# A nanobody against a bacterial cupin-domain protein

An isoleucine sits on a loop of the target, a bacterial cupin-domain protein, offering a hydrophobic side chain beside acidic residues and strands rich in aromatic rings. A 120-residue nanobody is modelled against this site.

Target sequence: MTDVIVTSKDDARIWMEDQEVCREYYKTDKITFGMSELQPGAVGAIDPGHAEAHEVFFCVQGEVLCYVSQDNKYYHLKEGDAMLVPQGKDHKLFNIGDVKAILTWSCAPHQ

Starting nanobody: QLQLVESGGGLVQPGGSLRLSCEASGFTFGEYLDAWYRQAPGKQRELVAFINENGVTWYADSVKGRFTISRDNAKNTVYLQMNSLRPEDTAIYYCAKMDLYDSSEVDVYWGKGTPVTVSS

This is the structural model for those sequences.
């Protein structure tokens, strides 16, 4: 890959994970990057995690709880927070706030 | 002393209704999410419903349309109205307060549980 690429929100691949609206902007051999939107009270599907990758979430707007079943624990992210999920751990996101939650996610190496 | 006391559980026939109550005491001013969990024999405890301070709610798919979570702030009490009960709703029901003060691992305060049995 030798060119700079700009991808608009309308051109990102979009799908639903339960009530989570997911958008994938890039999936290269080195990194995956996207974003998610959850309406107030929405909950995403459990994501079984990545055998080989770390995943980072950054909360752009709102707030979420993240349930990690391997830990049997909840983690709270507010606007401006980041969370690192190591390989082999799943996650499930809950929008516990009053506004639409917006997060980015990155996996490296790609998944 | 922080306490959550559930009540309203019992034995009911399929199609029946129960209303669970959870009275909280000793909790200081703070940011909490109120929730109901349940645990059937041999299964992990699962989240059933939650309600935030402003009334935003969520329900597990298995109970959506049948259960309603609500709160009475004057009585410091959270309710779970359970309608159209099914045998698979049989479980010990726990109320919980999830402390959202910090951006970190969430502390959860649990009640002792109230058993609900739905049998024909």
């Amino acid at each position: 890959m030798t060119d700079v690429i700009v991808t608009s929100k309308d051109d990102a691949r979009i799908w639903m994970e339960d009530q989570e609206v997911c958008r994938e902007y890039y999936k290269t051999d080195k990194i995956t990057f996207g974003m998610s939107e959850l309406q107030p009270g929405a909950v995403g599907a459990i994501d079984p995690g990545h055998a080989e990758a770390h995943e980072v979430f950054f909360c752009v707007q709102g707030e979420v709880l993240c349930y990690v079943s391997q830990d049997n624990k909840y983690y709270h992210l507010k606007e401006g927070d980041a969370m690192l999920v190591p390989q082999g751990k799943d996650h499930k996101l809950f929008n516990i706030g009053d506004v639409k939650a917006i997060l980015t996610w990155s996996c490296a190496p790609h998944q | 002393q922080l306490q959550l006391v559930e009540s309203g559980g019992g034995l009911v026939q399929p199609g029946g209704s129960l209303r669970l109550s959870c009275e909280a005491s000793g909790f200081t001013f703070g940011e909490y999410l109120d929730a109901w969990y349940r645990q059937a024999p041999g299964k992990q405890r699962e989240l059933v419903a939650f309600i935030n301070e402003n009334g935003v709610t969520w329900y597990a798919d298995s109970v959506k349309g049948r259960f309603t979570i609500s709160r009475d702030n004057a009585k410091n009490t959270v309710y779970l109205q359970m309608n159209s009960l099914r045998p698979e709703d049989t479980a010990i029901y726990y109320c919980a307060k999830m402390d959202l003060y910090d951006s970190s691992e969430v502390d959860v305060y649990w009640g002792k549980g109230t058993p609900v049995t739905v049998s024909s």

That isoleucine is target Ile96. The nanobody's CDR2 loop covers it, while CDR3 runs along the target strand from Lys73 to His76. Numbering is sequential along each chain, and residues belong to the nanobody unless assigned to the target.

All structures and effects on binding here are computed, not measured. Each design makes one or more swaps in the template, the best design so far.

## The CDR3 strand pairing and CDR2

Trp58 in CDR2 rests on target Val43 and Phe94. Glu105 in CDR3 lies against target Lys73 and Tyr75, forming a salt bridge with the lysine. Do W58Y and E105Y together leave binding better or worse?

Result: Worse, by prediction. The design cannot be placed reliably. Losing the salt bridge may matter, but the two swaps are not separated here.

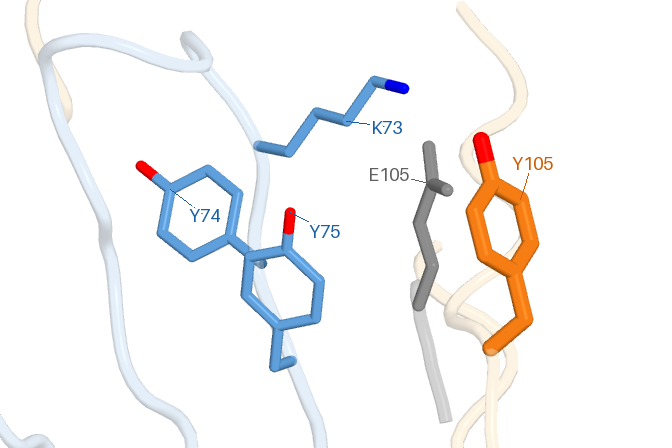
E105Y laid onto the template's pose, with the old side chain gray, the new one orange, and target Lys73, Tyr74 and Tyr75 blue. In every panel, a dashed line is a polar contact in that particular model; the discussion ignores those that don't recur across predictions.

Leu100 in CDR3 contacts target His76 and Ile96, and its backbone hydrogen-bonds to that histidine. Does L100G make the nanobody stickier?

Result: No, it is predicted to be far less sticky. No dependable pose emerges. Glycine probably removes useful packing and loosens the loop.

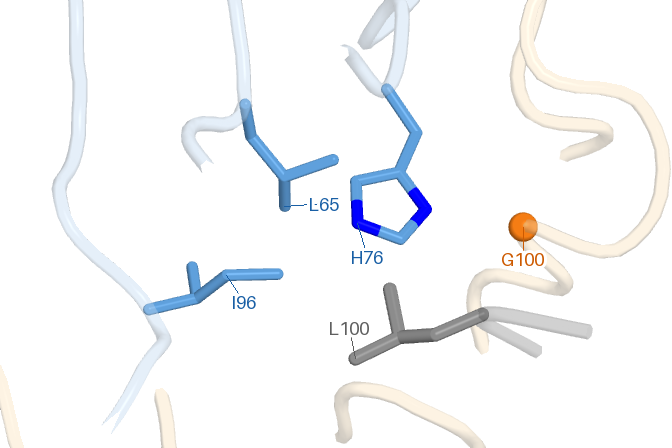
L100G beside target Leu65, His76 and Ile96.

Val106 in CDR3 pairs backbone to backbone with target Tyr74 and nestles against target Tyr74, Tyr75 and His76. Is binding gained or reduced with V106F?

Result: Predicted binding is greatly reduced. The pose becomes uncertain, perhaps because the ring is too bulky to let the backbones meet.

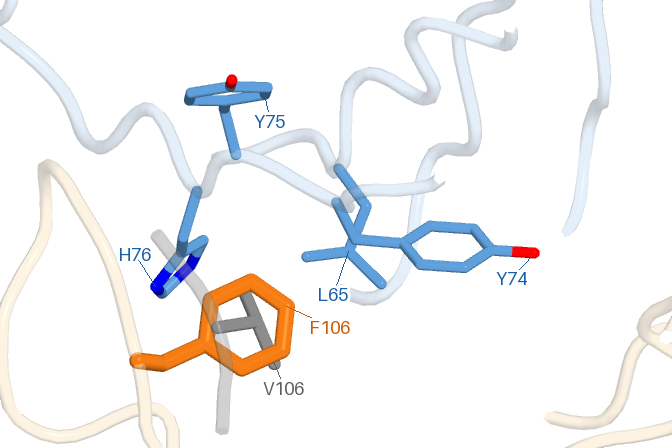
V106F beside target Leu65, Tyr74, Tyr75 and His76.

Asn52 in CDR2 hydrogen-bonds to target Asp98 and the backbone of target Ile96. Would N52R be a better or worse binder to order?

Result: Better; predicted binding improves, and N52R enters the template. Arg52 keeps the backbone bond and forms a salt bridge with target Glu63, while Val56 gains contact with target Ile96. The charge pairing probably outweighs the contacts lost between Leu33 and target Ile96 and between Asn54 and target Asp98.

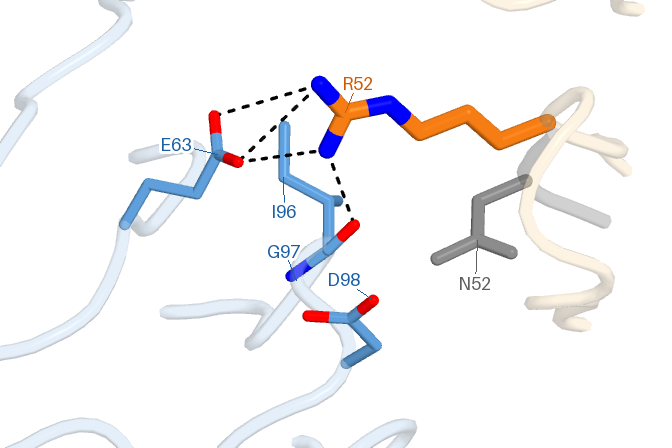
N52R with target Glu63, Ile96, Gly97 and Asp98.

Leu100 still lies against target His76 and Ile96. Is the L100H design worse at binding than the template?

Result: Yes, it is predicted to be far worse, with no trustworthy pose. A polar ring may be a poor partner for this largely hydrophobic patch.

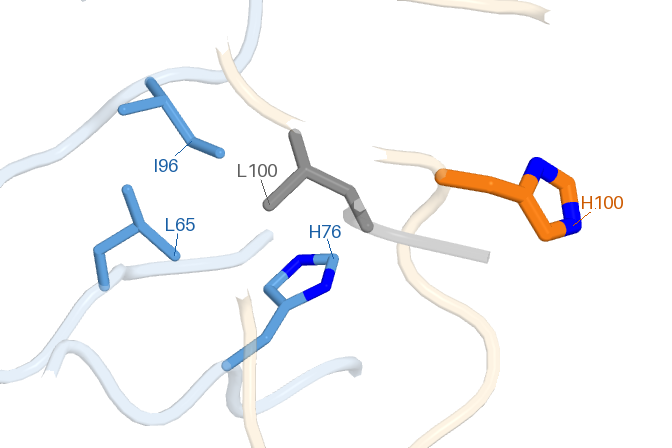
L100H beside target Leu65, His76 and Ile96.

## CDR2 and the rim of the interface

Glu53 in CDR2 has no lasting contact with the target. True or false: would E53R outperform the template?

Result: False, the two are predicted to tie, and the template stays. Arg53 also finds no steady partner, which probably explains why reversing the charge matters so little.

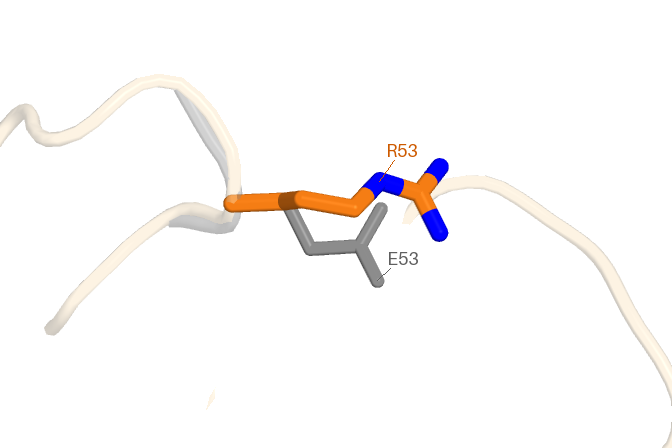
E53R, with no target residue near enough to draw.

Arg52 links target Glu63 and the backbone of target Ile96. Does R52Y leave binding better or worse?

Result: Worse, as modelled. Tyr52 touches both residues and hydrogen-bonds to the glutamate, while Leu100 loses contact with target Ile96. A neutral hydrogen bond seems a poor substitute for the salt bridge.

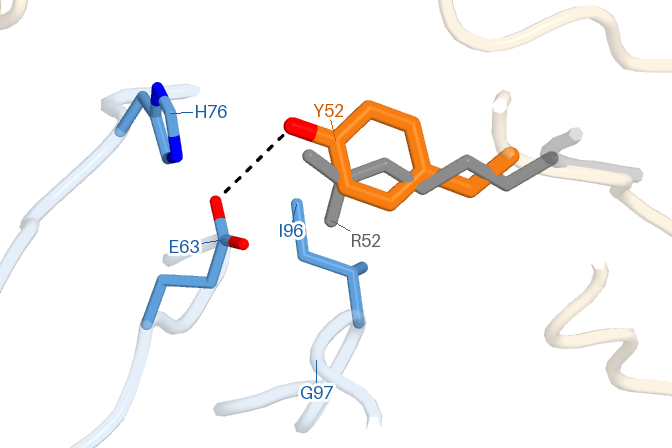
R52Y with target Glu63, His76, Ile96 and Gly97.

Ser104 in CDR3 shares a backbone hydrogen bond with target His76. Does S104T make the nanobody stickier?

Result: No, it is predicted to be about equally sticky, and the swap is not kept. Thr104 makes the same bond, as one might expect of a main-chain contact.

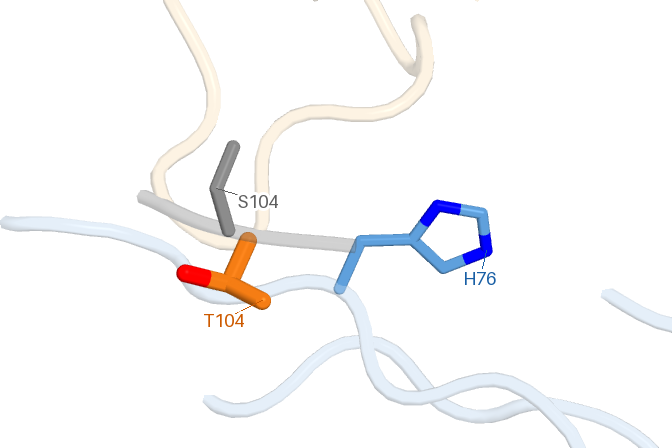
S104T beside target His76.

Trp58 covers target Val43 and Phe94, and Ser104 holds the backbone of target His76. Is binding gained or reduced with W58Y plus S104M?

Result: Predicted binding is gained, and both swaps join the template. The new residues keep their predecessors' contacts, and framework Leu47 loses touch with target Tyr74. The contacts do not explain the gain, and neither swap can be credited alone.

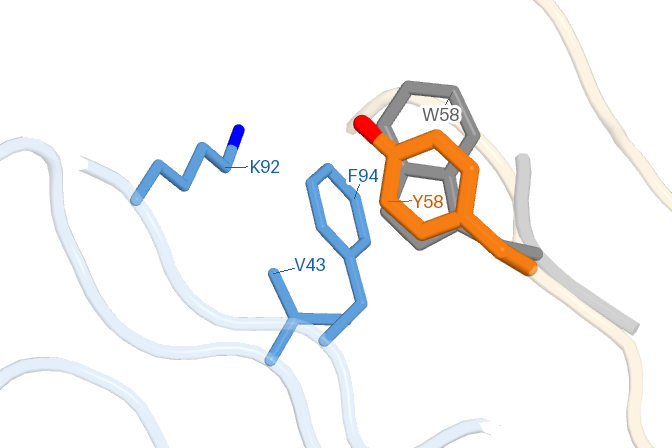
W58Y with target Val43, Lys92 and Phe94.

## Around target Tyr74, His76 and Ile96

Asp102 in CDR3 only grazes target His76, while Val106 sits against target Tyr74 and Tyr75. Would D102T with V106T be a better or worse binder to order?

Result: Worse; predicted binding drops sharply. Thr102 still grazes the histidine. Thr106 keeps the backbone pairing and adds a hydrogen bond to the backbone of target Tyr74, but lacks valine's packing. That loss is the likelier cause, though neither swap is isolated.

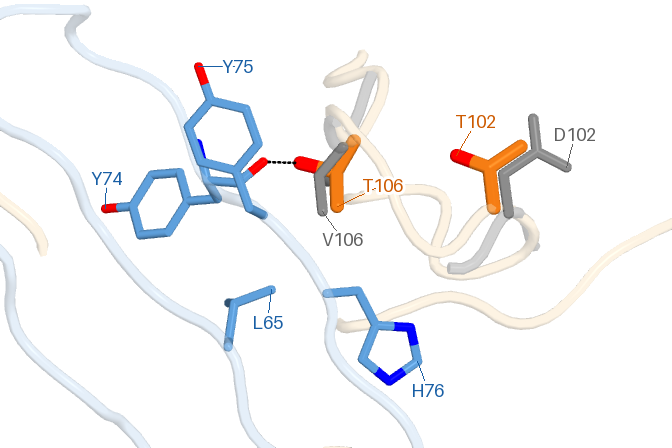
V106T and D102T with target Leu65, Tyr74, Tyr75 and His76.

Arg52 pairs with target Glu63, and it both touches and hydrogen-bonds to target Ile96. With Tyr58 and Met104 now present, is the R52Y design worse than the template?

Result: Yes, its computed binding is worse. Tyr52 merely rests on target Ile96, which Leu100 no longer reaches. The missing positive charge is again a likely reason.

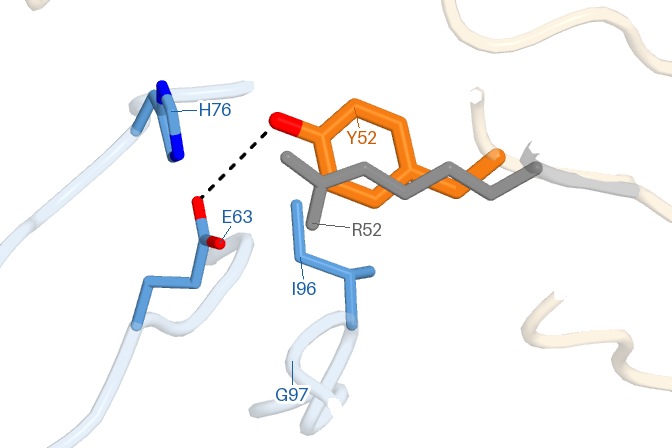
R52Y beside target Glu63, His76, Ile96 and Gly97.

Leu100 spans target His76 and Ile96, and Asp102 brushes the histidine. True or false: would L100W with D102S outperform the template?

Result: True, it is predicted to, and both swaps are carried forward. Trp100 gives up the backbone bond to target His76 but extends the packing to target Leu65. Ser102 has no steady contact. Broader hydrophobic coverage is a plausible reason, although removing the charge could also contribute.

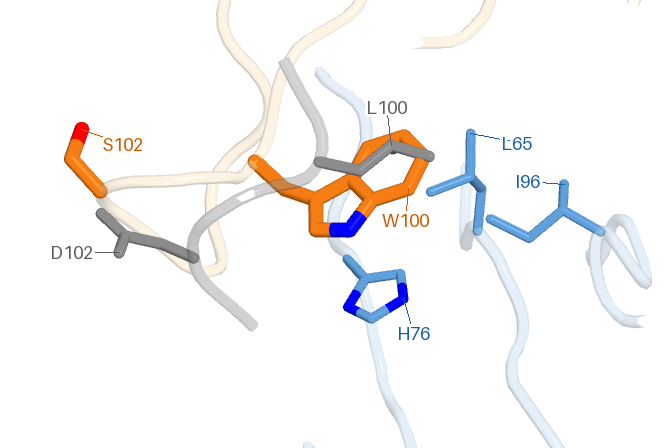
L100W and D102S with target Leu65, His76 and Ile96.

Val106 remains against target Tyr74 and Tyr75, bonded to the former's backbone. Does V106F leave this template binding better or worse?

Result: Far worse, by prediction. Again the nanobody has no reliable placement, consistent with too little room for a ring.

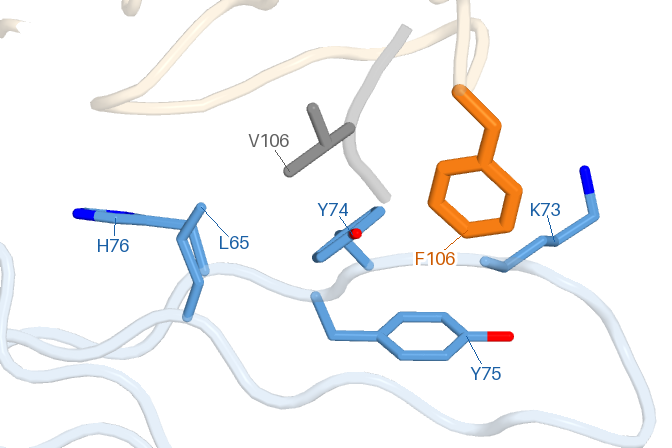
V106F laid onto the template's pose, with target Leu65, Lys73, Tyr74, Tyr75 and His76.

## The target's Ile96 loop and its flanks

Val56 in CDR2 leans on target Ile96 and Gly97. Does V56G make the nanobody stickier?

Result: No, it is expected to be less sticky. Gly56 makes no steady contact, and Asn54 loses its hydrogen bond to the backbone of target Ile96. Valine probably both supplies packing and steadies CDR2.

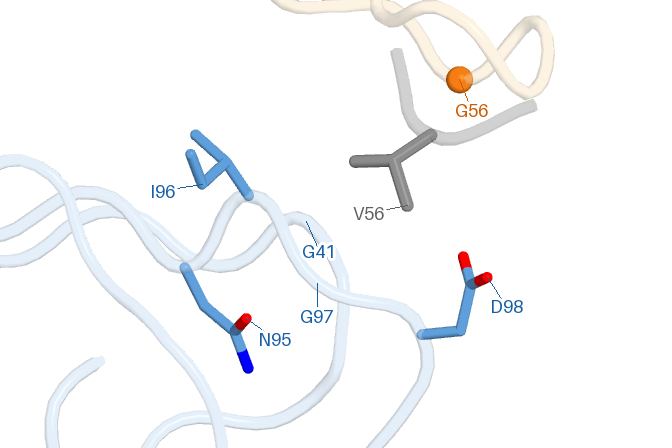
V56G with target Gly41, Asn95, Ile96, Gly97 and Asp98.

Leu33 in CDR1 skims target Leu65 and Ile96, while Asn54 in CDR2 bonds to that isoleucine's backbone. Is binding gained or reduced with L33D plus N54G?

Result: Predicted binding is greatly reduced, and the pose is unresolved. A charge beside hydrophobic residues, a lost hydrogen bond, or both could be responsible.

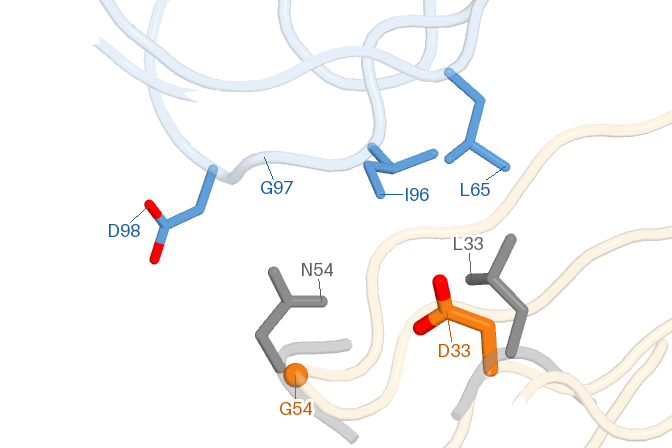
N54G and L33D laid onto the template's pose, with target Leu65, Ile96, Gly97 and Asp98.

Val56 contacts target Ile96 and Gly97. Met104 pairs with the backbone of target His76 and, in this template, touches target Asp81. Would V56R with M104G be a better or worse binder to order?

Result: Worse; modelled binding drops. Arg56 forms a salt bridge with target Asp98, and Gly104 keeps only the backbone bond. Asn54 loses its bond to target Ile96, Tyr58 leaves target Phe94, and a like-charge pairing appears at target Glu63 as another disappears at target Asp18. The new bridge apparently cannot repay the combined losses.

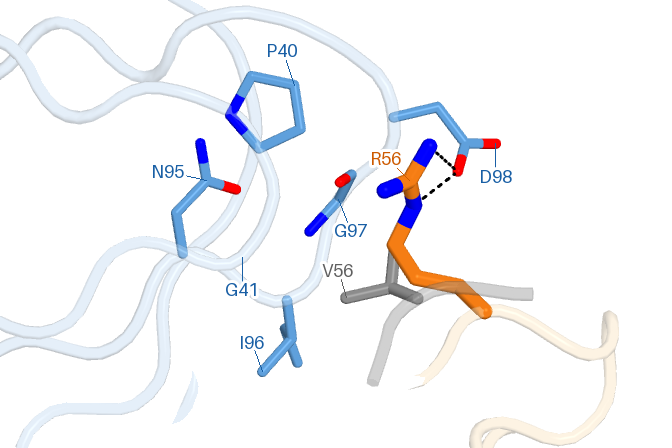
V56R with target Pro40, Gly41, Asn95, Ile96, Gly97 and Asp98.

Arg52 holds target Glu63 and the backbone of target Ile96, while Trp100 covers target Leu65, His76 and Ile96. Is a design with R52Y and W100M worse than the template?

Result: Yes, it is predicted to be worse. Tyr52 hydrogen-bonds to the glutamate and touches the isoleucine. Met100 contacts target Leu65 and His76, regaining the backbone bond to the latter, but misses target Ile96. R52Y is unfavorable alone in earlier designs, so methionine need not be to blame.

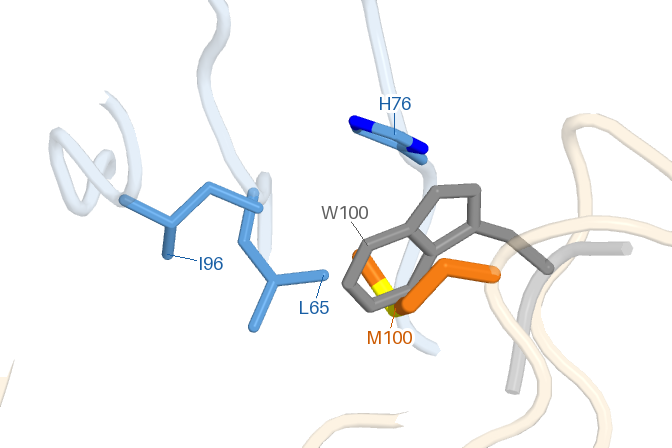
W100M beside target Leu65, His76 and Ile96.

Tyr58 rests on target Val43 and Phe94. True or false: would Y58M outperform the template?

Result: False, the prediction is a tie, and Tyr58 stays. Met58 touches only target Val43, while Leu33 and Arg52 gain packing against target Ile96, which may compensate.

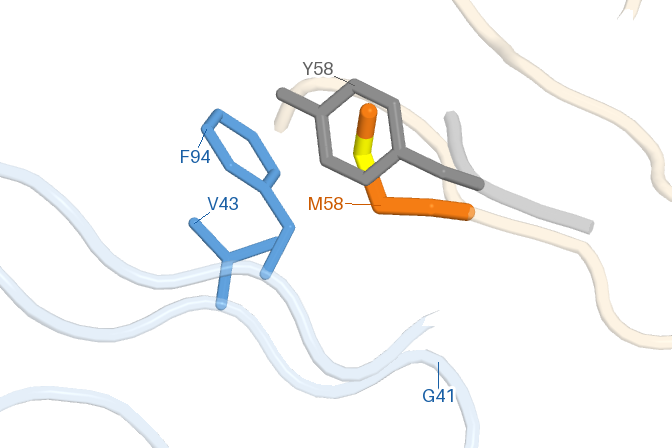
Y58M with target Gly41, Val43 and Phe94.

## The whole interface

The best design carries N52R, W58Y, L100W, D102S and S104M. It is predicted to bind far better than the starting nanobody, with moderate confidence in the modelled interface.

Final nanobody: QLQLVESGGGLVQPGGSLRLSCEASGFTFGEYLDAWYRQAPGKQRELVAFIRENGVTYYADSVKGRFTISRDNAKNTVYLQMNSLRPEDTAIYYCAKMDWYSSMEVDVYWGKGTPVTVSS

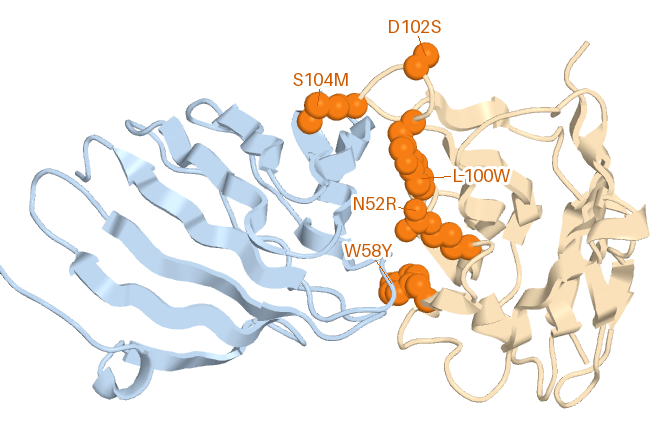
The final complex, with the target pale blue, the nanobody pale orange, and side chains that differ from the start as orange spheres.

Along the target strand, the predictions favor backbone pairing through positions 104 and 106, with a compact, nonpolar valine at 106. Position 100 suits a large hydrophobic side chain, with tryptophan reaching target Leu65, His76 and Ile96. The best design also retains the salt bridge from Glu105 to target Lys73.

Around the target loop, they favor arginine at 52 to pair with target Glu63, and valine at 56 to cover target Ile96 and Gly97. Positions 53 and 58 look more forgiving.

The predictions argue against glycine at 56 or 100, histidine at 100, phenylalanine at 106 and tyrosine at 52. On the weaker evidence of paired swaps, they also discourage aspartate at 33, glycine at 54 or 104, arginine at 56, tyrosine at 105 and threonine at 106.